# Redesigning a minibinder for PduJ

The target is the bacterial microcompartment shell protein PduJ.

Target sequence: MNNALGLVETKGLVGAIEAADAMVKSANVQLVGYEKIGSGLVTVMVRGDVGAVKAAVDAGSAAASVVGEVKSCHVIPRPHSDVEAILPKSA

Starting binder: SEEERERTIAEYKVKAARIVEQVGESLLERNPGVSKKEFDATMARKFKVFMKMFLKKYEAENQ

A model of the two together, with the target as the first chain:
């Protein structure tokens, strides 16, 4: 049930921080990582049940859009089990 | 070994591609009018993200 993966990609770290803050405050999701891939692009990732992740991605992208550019956002309701190999283990 | 490392990287590429395919399905469902250029660019960025994460995990486990 808490297997969904949400992604918000921003141009710049400020937008990523705003997205991450809004995501964890607006829904019962866990921040599980962020990755910089160059050109100022940062992707923030959260996990939780699919409803919570959808709400978080919506809130996070909206918050980030106020302070910068949101490049993309996605929800994967049932990611491949291989995704567990790339996410940090949190208690 | 270098052969084992290369095999592991090839496995990561397959795993990353599977996850990226799921991102692509989500993108098309939410924005069916997305241009091919934007779709391809998004897929490439996500592949890079997941590959970077796989490689970080590999290095942490094999130091």
């Amino acid at each position: 049930m808490n297997n969904a993966l949400g992604l918000v990609e921003t141009k710049g770290l400020v937008g990523a921080i705003e997205a991450a803050d809004a995501m964890v405050k607006s829904a019962n999701v866990q921040l599980v990582g962020y990755e910089k891939i160059g050109s100022g692009l940062v992707t923030v990732m959260v996990r939780g049940d699919v409803g919570a992740v959808k709400a978080a991605v919506d809130a996070g992208s909206a918050a980030a859009s106020v302070v910068g550019e949101v490049k993309s956002c996605h929800v994967i309701p049932r990611p491949h089990s291989d995704v567990e190999a790339i996410l940090p283990k949190s208690a | 070994s270098e052969e084992e490392r290369e095999r592991t990287i090839a496995e990561y590429k397959v795993k990353a591609a599977r996850i990226v395919e799921q991102v692509g399905e989500s993108l098309l469902e939410r924005n069916p009018g997305v241009s091919k250029k934007e779709f391809d660019a998004t897929m490439a960025r996500k592949f890079k993200v997941f590959m970077k994460m796989f490689l970080k995990k590999y290095e942490a486990e094999n130091q």

All structures and effects described here are a model's predictions, plausible but not verified by measurement.

## Asp40 to Glu

Changing the binder's Asp40 to Glu leaves computed binding about the same. Neither side chain makes steady contact with PduJ from this spot on helix 2, so the starting design remains the baseline.

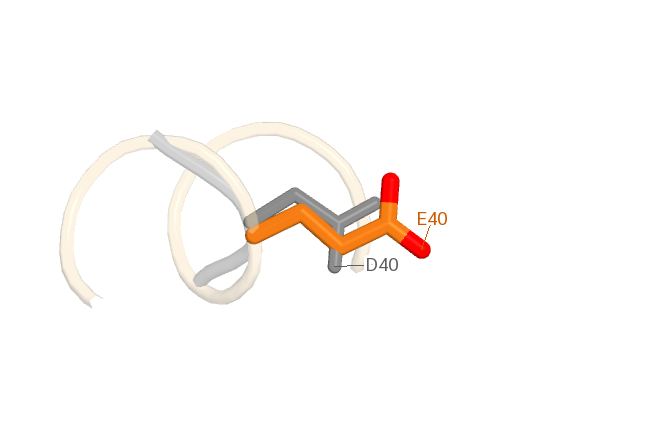
Asp40 to Glu, with the old side chain gray and the new one orange; target residues, blue in other close-ups, are too distant to appear. Only one of the repeated predictions is pictured each time, with dashes for its possible hydrogen bonds; some don't hold up in repeat predictions, and the text doesn't count them.

## Lys48 to His, Met53 to Leu, Lys57 to Ile

Together, these helix 2 substitutions give a predicted loss. In the baseline, Lys48 rests on PduJ's Ile37, Met53 nestles among its Glu35, Met45, Ile86 and Leu87, and Lys57 only grazes the target. The variant cannot be placed reliably, leaving the cause unclear.

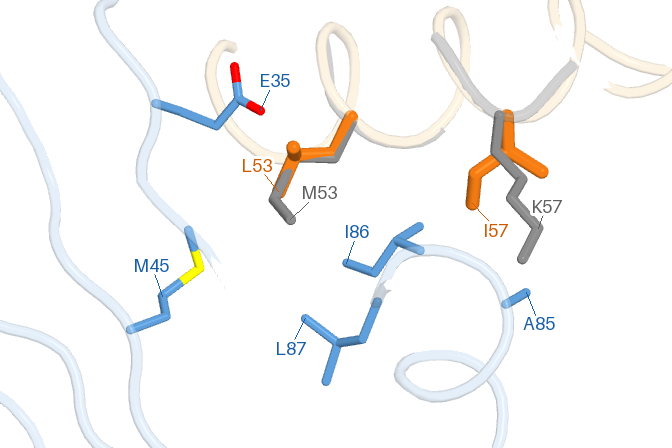
Met53 to Leu and Lys57 to Ile, overlaid on the baseline pose near target Glu35, Met45, Ile86 and Leu87.

## Ser26 to Leu

Ser26 to Leu, on helix 1, underperforms in silico. The serine hydrogen bonds to the backbone of target Val75. No dependable pose emerges with leucine, but trading a small hydroxyl for a bulky hydrocarbon plausibly costs that bond.

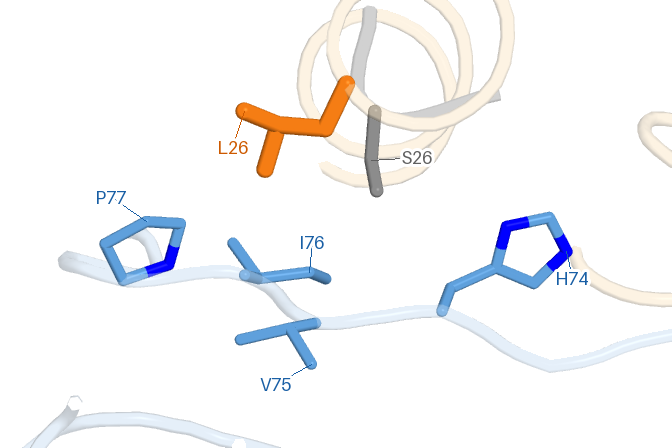
Ser26 to Leu, overlaid on the baseline pose beside target His74, Val75 and Ile76.

## Ile19 to Tyr

Ile19 to Tyr is predicted to destabilize the complex. The helix 1 isoleucine sits against target Val83. An aromatic ring may be too large there, though the variant's position is too uncertain to tell.

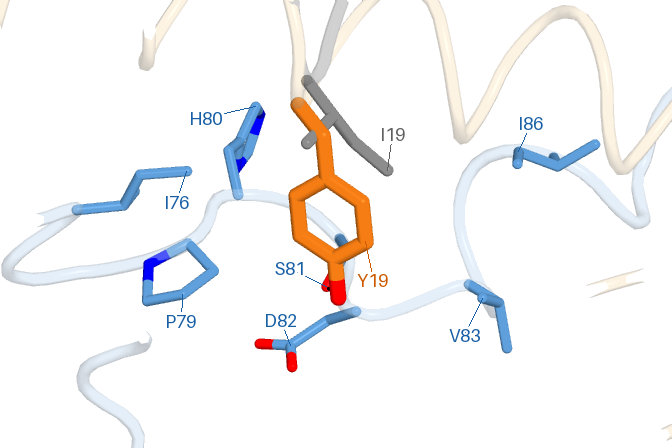
Ile19 to Tyr, with target Ile76, Asp82, Val83 and Ile86.

## Arg45 to Gly

Computed binding holds steady with Arg45 to Gly, and the baseline stays. This helix 2 arginine forms a salt bridge with target Glu9 and lies against target Ile37 and Lys71, whereas glycine merely brushes Ile37. Other contacts shift too, with binder Tyr12 and Lys15 reaching target Ile86, which may compensate.

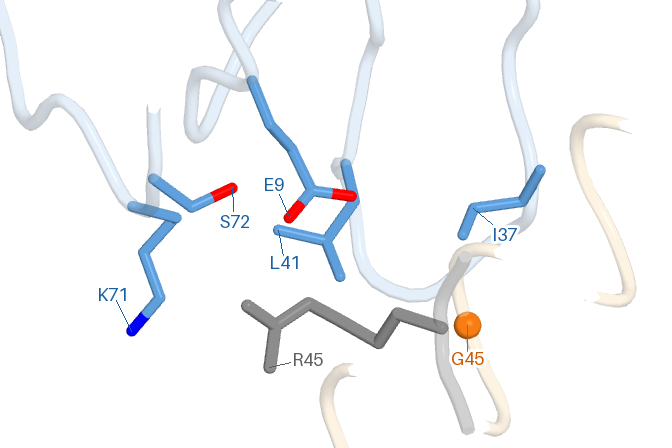
Arg45 to Gly, with target Glu9, Ile37 and Lys71.

## Val23 to Thr, Leu27 to Lys, Val49 to Ala

This variant is a large predicted loss. On helix 1, Val23 covers target His74 and Ile76, and Leu27 also meets His74. On helix 2, Val49 touches target Glu35 and Ile37. Each substitution reduces hydrophobic surface, a plausible cause, but the variant has no reliable pose and none can be blamed individually.

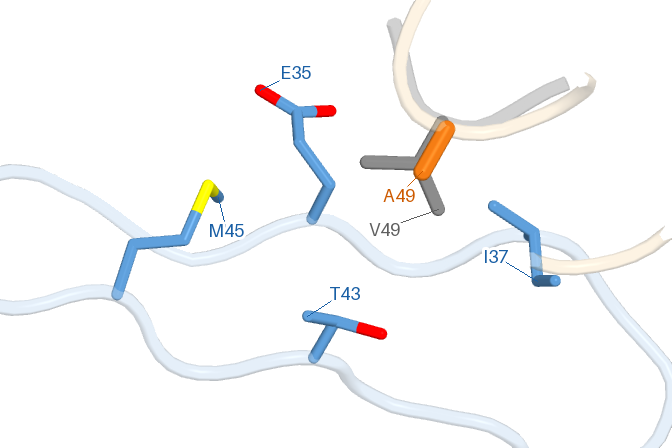
Val49 to Ala, overlaid on the baseline pose near target Glu35, Ile37 and Met45.

## Gln22 to Glu

Gln22 to Glu ties with the baseline in silico and is not kept. The helix 1 glutamine lies along target Ile76, Pro79 and His80, hydrogen bonding to the backbone of Arg78 and His80. Glutamate retains only the His80 bond. That may suffice, perhaps helped by binder Lys15 finding target Val83 and Ile86.

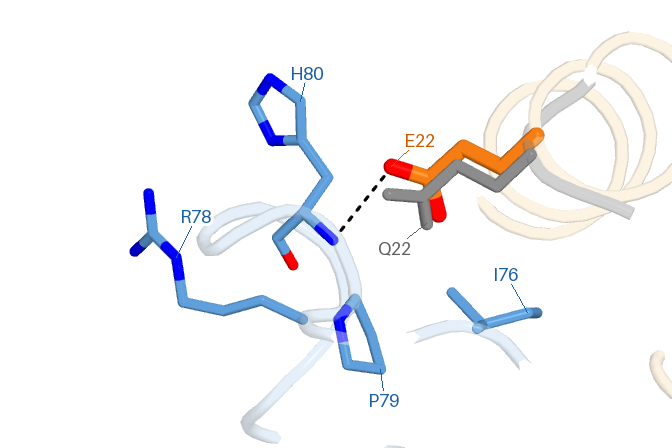
Gln22 to Glu, with target Ile76, Arg78, Pro79 and His80.

## Leu27 to Asn, Lys52 to His, Lys57 to Met

Computed binding goes down with this combination. Leu27's contact with target His74 and Lys52's hydrogen bond to the backbone of target Lys36 are both at stake, while Lys57 hardly reaches PduJ. Without a trustworthy pose, their effects cannot be separated.

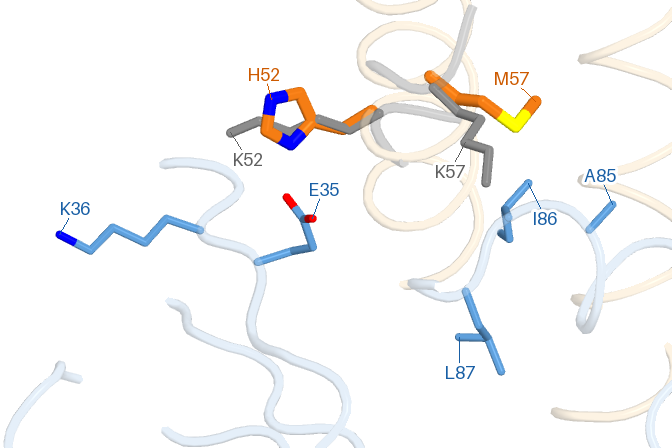
Lys52 to His and Lys57 to Met, with target Glu35, Lys36, Ala85 and Leu87.

## Glu38 to Arg

Glu38 to Arg makes no appreciable predicted difference. The helix 2 glutamate has no lasting target contact, and arginine only skims PduJ's Lys71, probably too lightly for the charge reversal to matter.

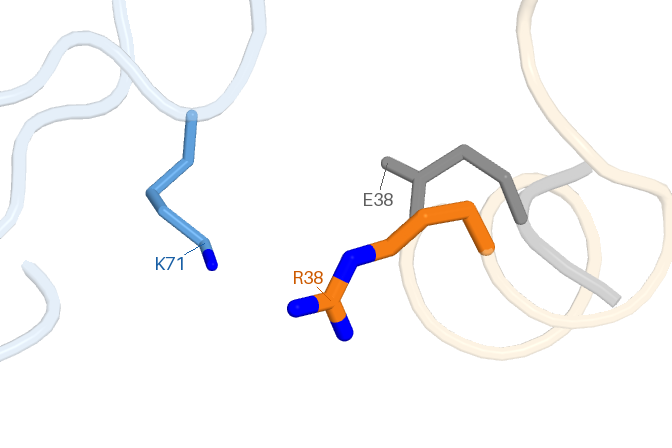
Glu38 to Arg, with target Lys71.

## Arg30 to Lys, Arg45 to Tyr, Lys56 to Gly

These substitutions underperform in silico, so the starting design is still the baseline. Arg30 scarcely meets target Val75, but Arg45 and Lys56 form salt bridges with target Glu9 and Glu35, respectively. The variant's placement is uncertain. Since removing Arg45 alone is tolerated, tyrosine's bulk or a helix-loosening glycine at 56 seem likelier causes than the missing Glu9 bridge.

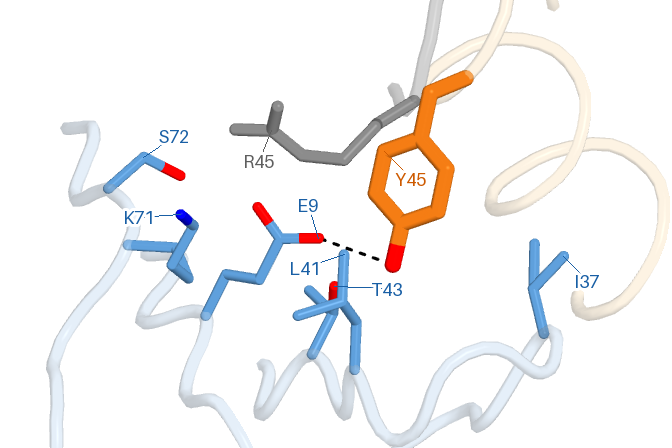
Arg45 to Tyr, with target Glu9, Ile37 and Lys71.

## Val23 to Ile

Val23 to Ile is a predicted gain and becomes the baseline. Both side chains press against target His74 and Ile76, so isoleucine's extra carbon probably fills the space over this strand more snugly. Among other shifts, binder Tyr12 reaches target Ile86, while binder Leu27 slips off His74.

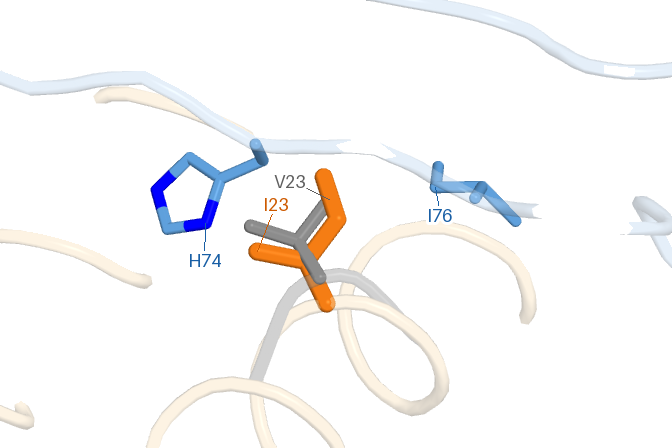
Val23 to Ile, with target His74 and Ile76.

## Glu2 to Lys, Leu27 to Tyr, Lys46 to Leu

This variant is predicted to stabilize the complex, and all three substitutions carry forward. Position 2 has no steady target contact either way. Tyr27 restores contact with target His74. On helix 2, Leu46 gives up lysine's salt bridge to target Glu9 and hydrogen bond to target Ser72, and also settles against His74. Enclosing that ring may be worth more than the polar bonds, although no single substitution can take the credit.

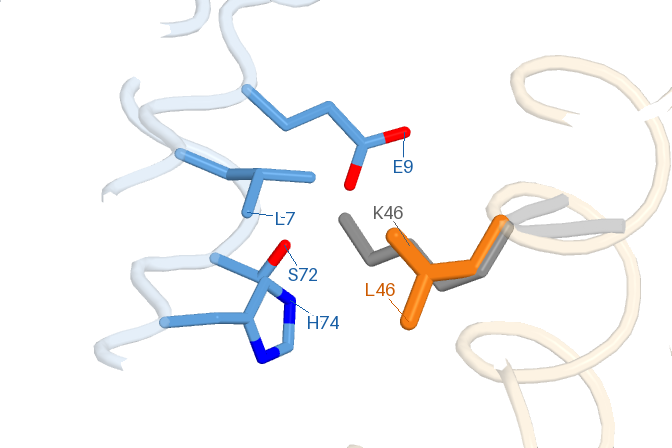
Lys46 to Leu, with target Leu7, Glu9, Ser72 and His74.

## Met53 to Leu

With Met53 to Leu alone, computed binding goes up, giving a new baseline. Leucine keeps the same target neighbors, Glu35, Met45, Ile86 and Leu87, so the contacts do not explain the gain. A less flexible side chain may suit this largely hydrophobic patch. The earlier loss involving Leu53 probably reflects its companion substitutions or the different background.

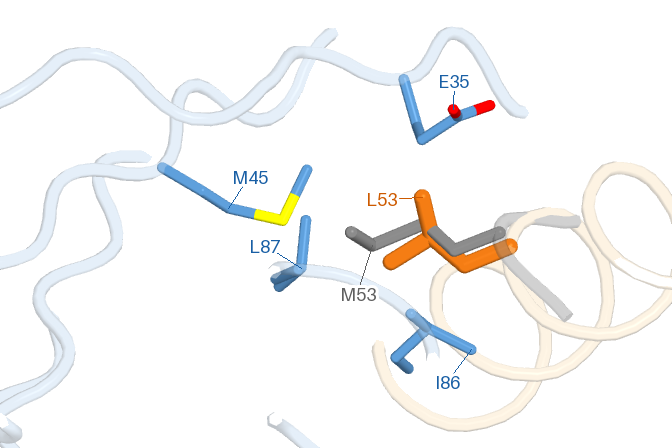
Met53 to Leu, with target Glu35, Met45, Ile86 and Leu87.

## Ile19 to Leu, Lys56 to Asn, Lys57 to Met

The result is a large predicted loss. Ile19 now touches target Asp82 and Val83, but leucine keeps only Val83. Asn56 replaces the salt bridge to target Glu35 with a hydrogen bond, and Met57 trades target Ala85 for Pro88 while staying on Ile86. Binder Ser26, Phe50 and Leu53 also lose contacts, suggesting a disturbance across both helices.

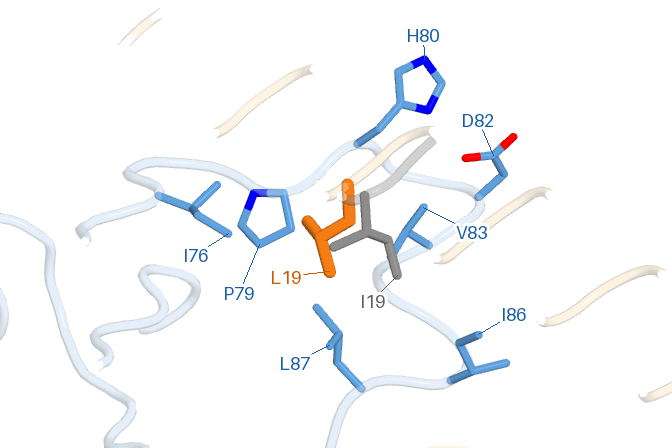
Ile19 to Leu, with target Ile76, Asp82, Val83 and Ile86.

## Lys15 to His, Phe54 to Met, Lys56 to Asn

Computed binding drops sharply here. On helix 1, His15 adds a hydrogen bond to target Asp82 and contact with target Ile86, which Met54 touches just as phenylalanine does. Asn56, however, loses the salt bridge to target Glu35, and binder Lys52 takes it over. Asn56 is a suspect shared with the previous variant, but is not isolated in either.

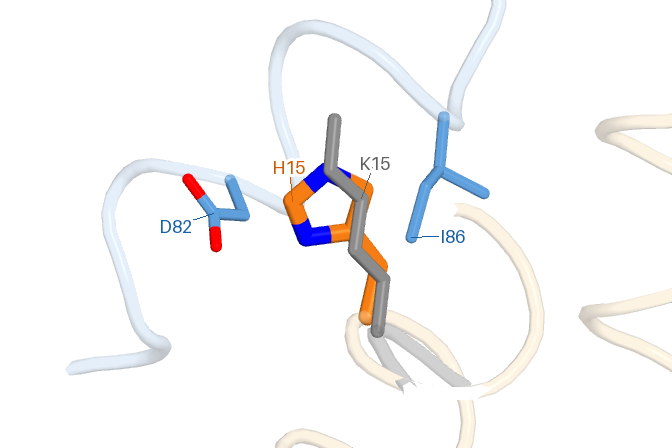
Lys15 to His, with target Asp82 and Ile86.

## Lys57 to Trp

Lys57 to Trp underperforms badly in silico. The lysine rests on target Ala85 and Ile86; tryptophan keeps Ile86 and hydrogen bonds to the Ala85 backbone. Over on helix 1, Ser26 loses its bond to target Val75, and Gln22 leaves target Ile76 and Pro79. The large ring may tilt the binder.

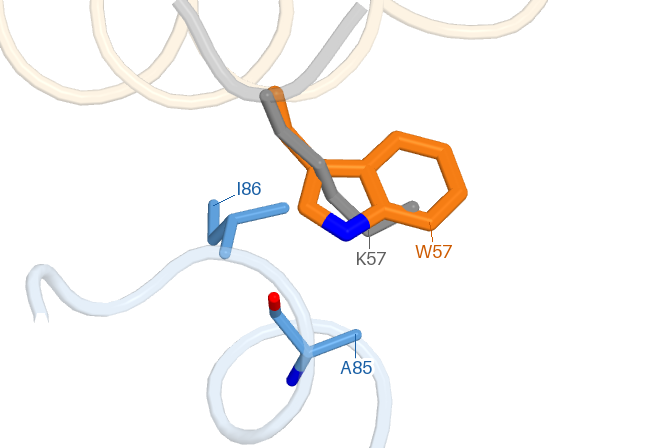
Lys57 to Trp, with target Ala85 and Ile86.

## Gln22 to Trp

Gln22 to Trp is predicted to destabilize the complex severely. Tryptophan lies against target Ile76, Arg78 and Pro79 but loses glutamine's backbone hydrogen bonds, including the one to His80 that glutamate preserves. Binder Arg18 also stops packing against His80, and Ser26 releases target Val75, as though the ring pries helix 1 away.

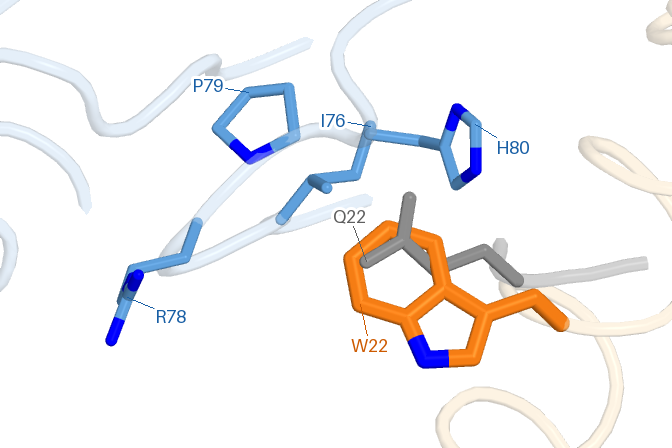
Gln22 to Trp, with target Ile76, Arg78, Pro79 and His80.

## Ile19 to Val

Ile19 to Val brings a predicted loss and is dropped. Like leucine, valine keeps target Val83 but loses Asp82. With tyrosine also disfavored, this position appears to need isoleucine's particular size and shape.

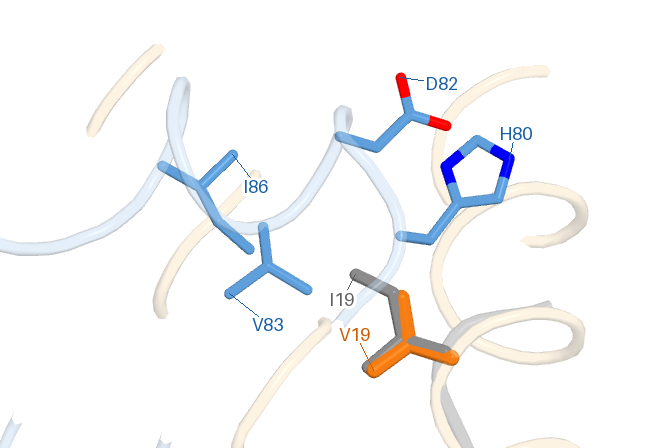
Ile19 to Val, with target His80, Asp82, Val83 and Ile86.

## The final design

The best design combines Glu2 to Lys, Val23 to Ile, Leu27 to Tyr, Lys46 to Leu and Met53 to Leu. It far outperforms the start in silico, and its interface is predicted with confidence.

Final binder: SKEERERTIAEYKVKAARIVEQIGESYLERNPGVSKKEFDATMARLFKVFMKLFLKKYEAENQ

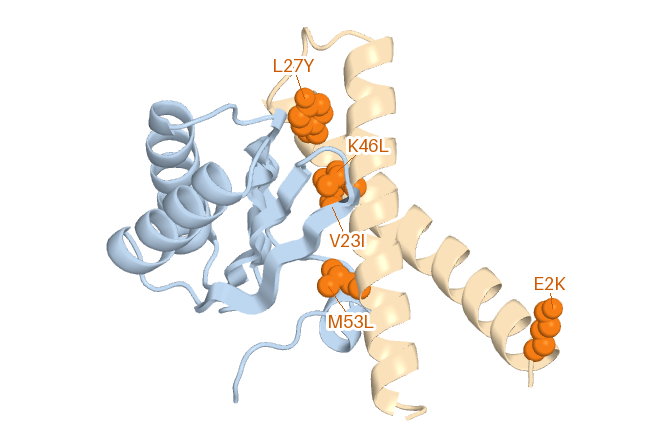
The final complex, with PduJ pale blue, the binder pale orange and the substituted side chains as orange spheres.

## What PduJ wants from a binder

The predictions favor closely fitted hydrophobic side chains in two areas. Binder Ile23, Tyr27 and Leu46 surround target His74, with Ile23 also covering Ile76. Binder Val49, Phe50, Leu53 and Phe54 span the patch formed by target Leu7, Ile37, Met45, Ile86 and Leu87. The gains traceable to single substitutions, at 23 and 53, are modest changes of shape.

Around these areas, the predictions favor isoleucine at binder position 19 and polar side chains at 22 and 26 that hydrogen bond to PduJ's backbone. The best design also keeps salt bridges from Arg18 to target Asp82 and from Lys56 to target Glu35, whereas either bridge to target Glu9 appears individually expendable.

The changes to avoid, according to the model, are bulky replacements at binder positions 19, 22, 26 and 57, and stripping hydrophobic surface from 23, 27 and 49 together. Several large predicted losses add a local contact while breaking others, so judge each substitution across the whole interface.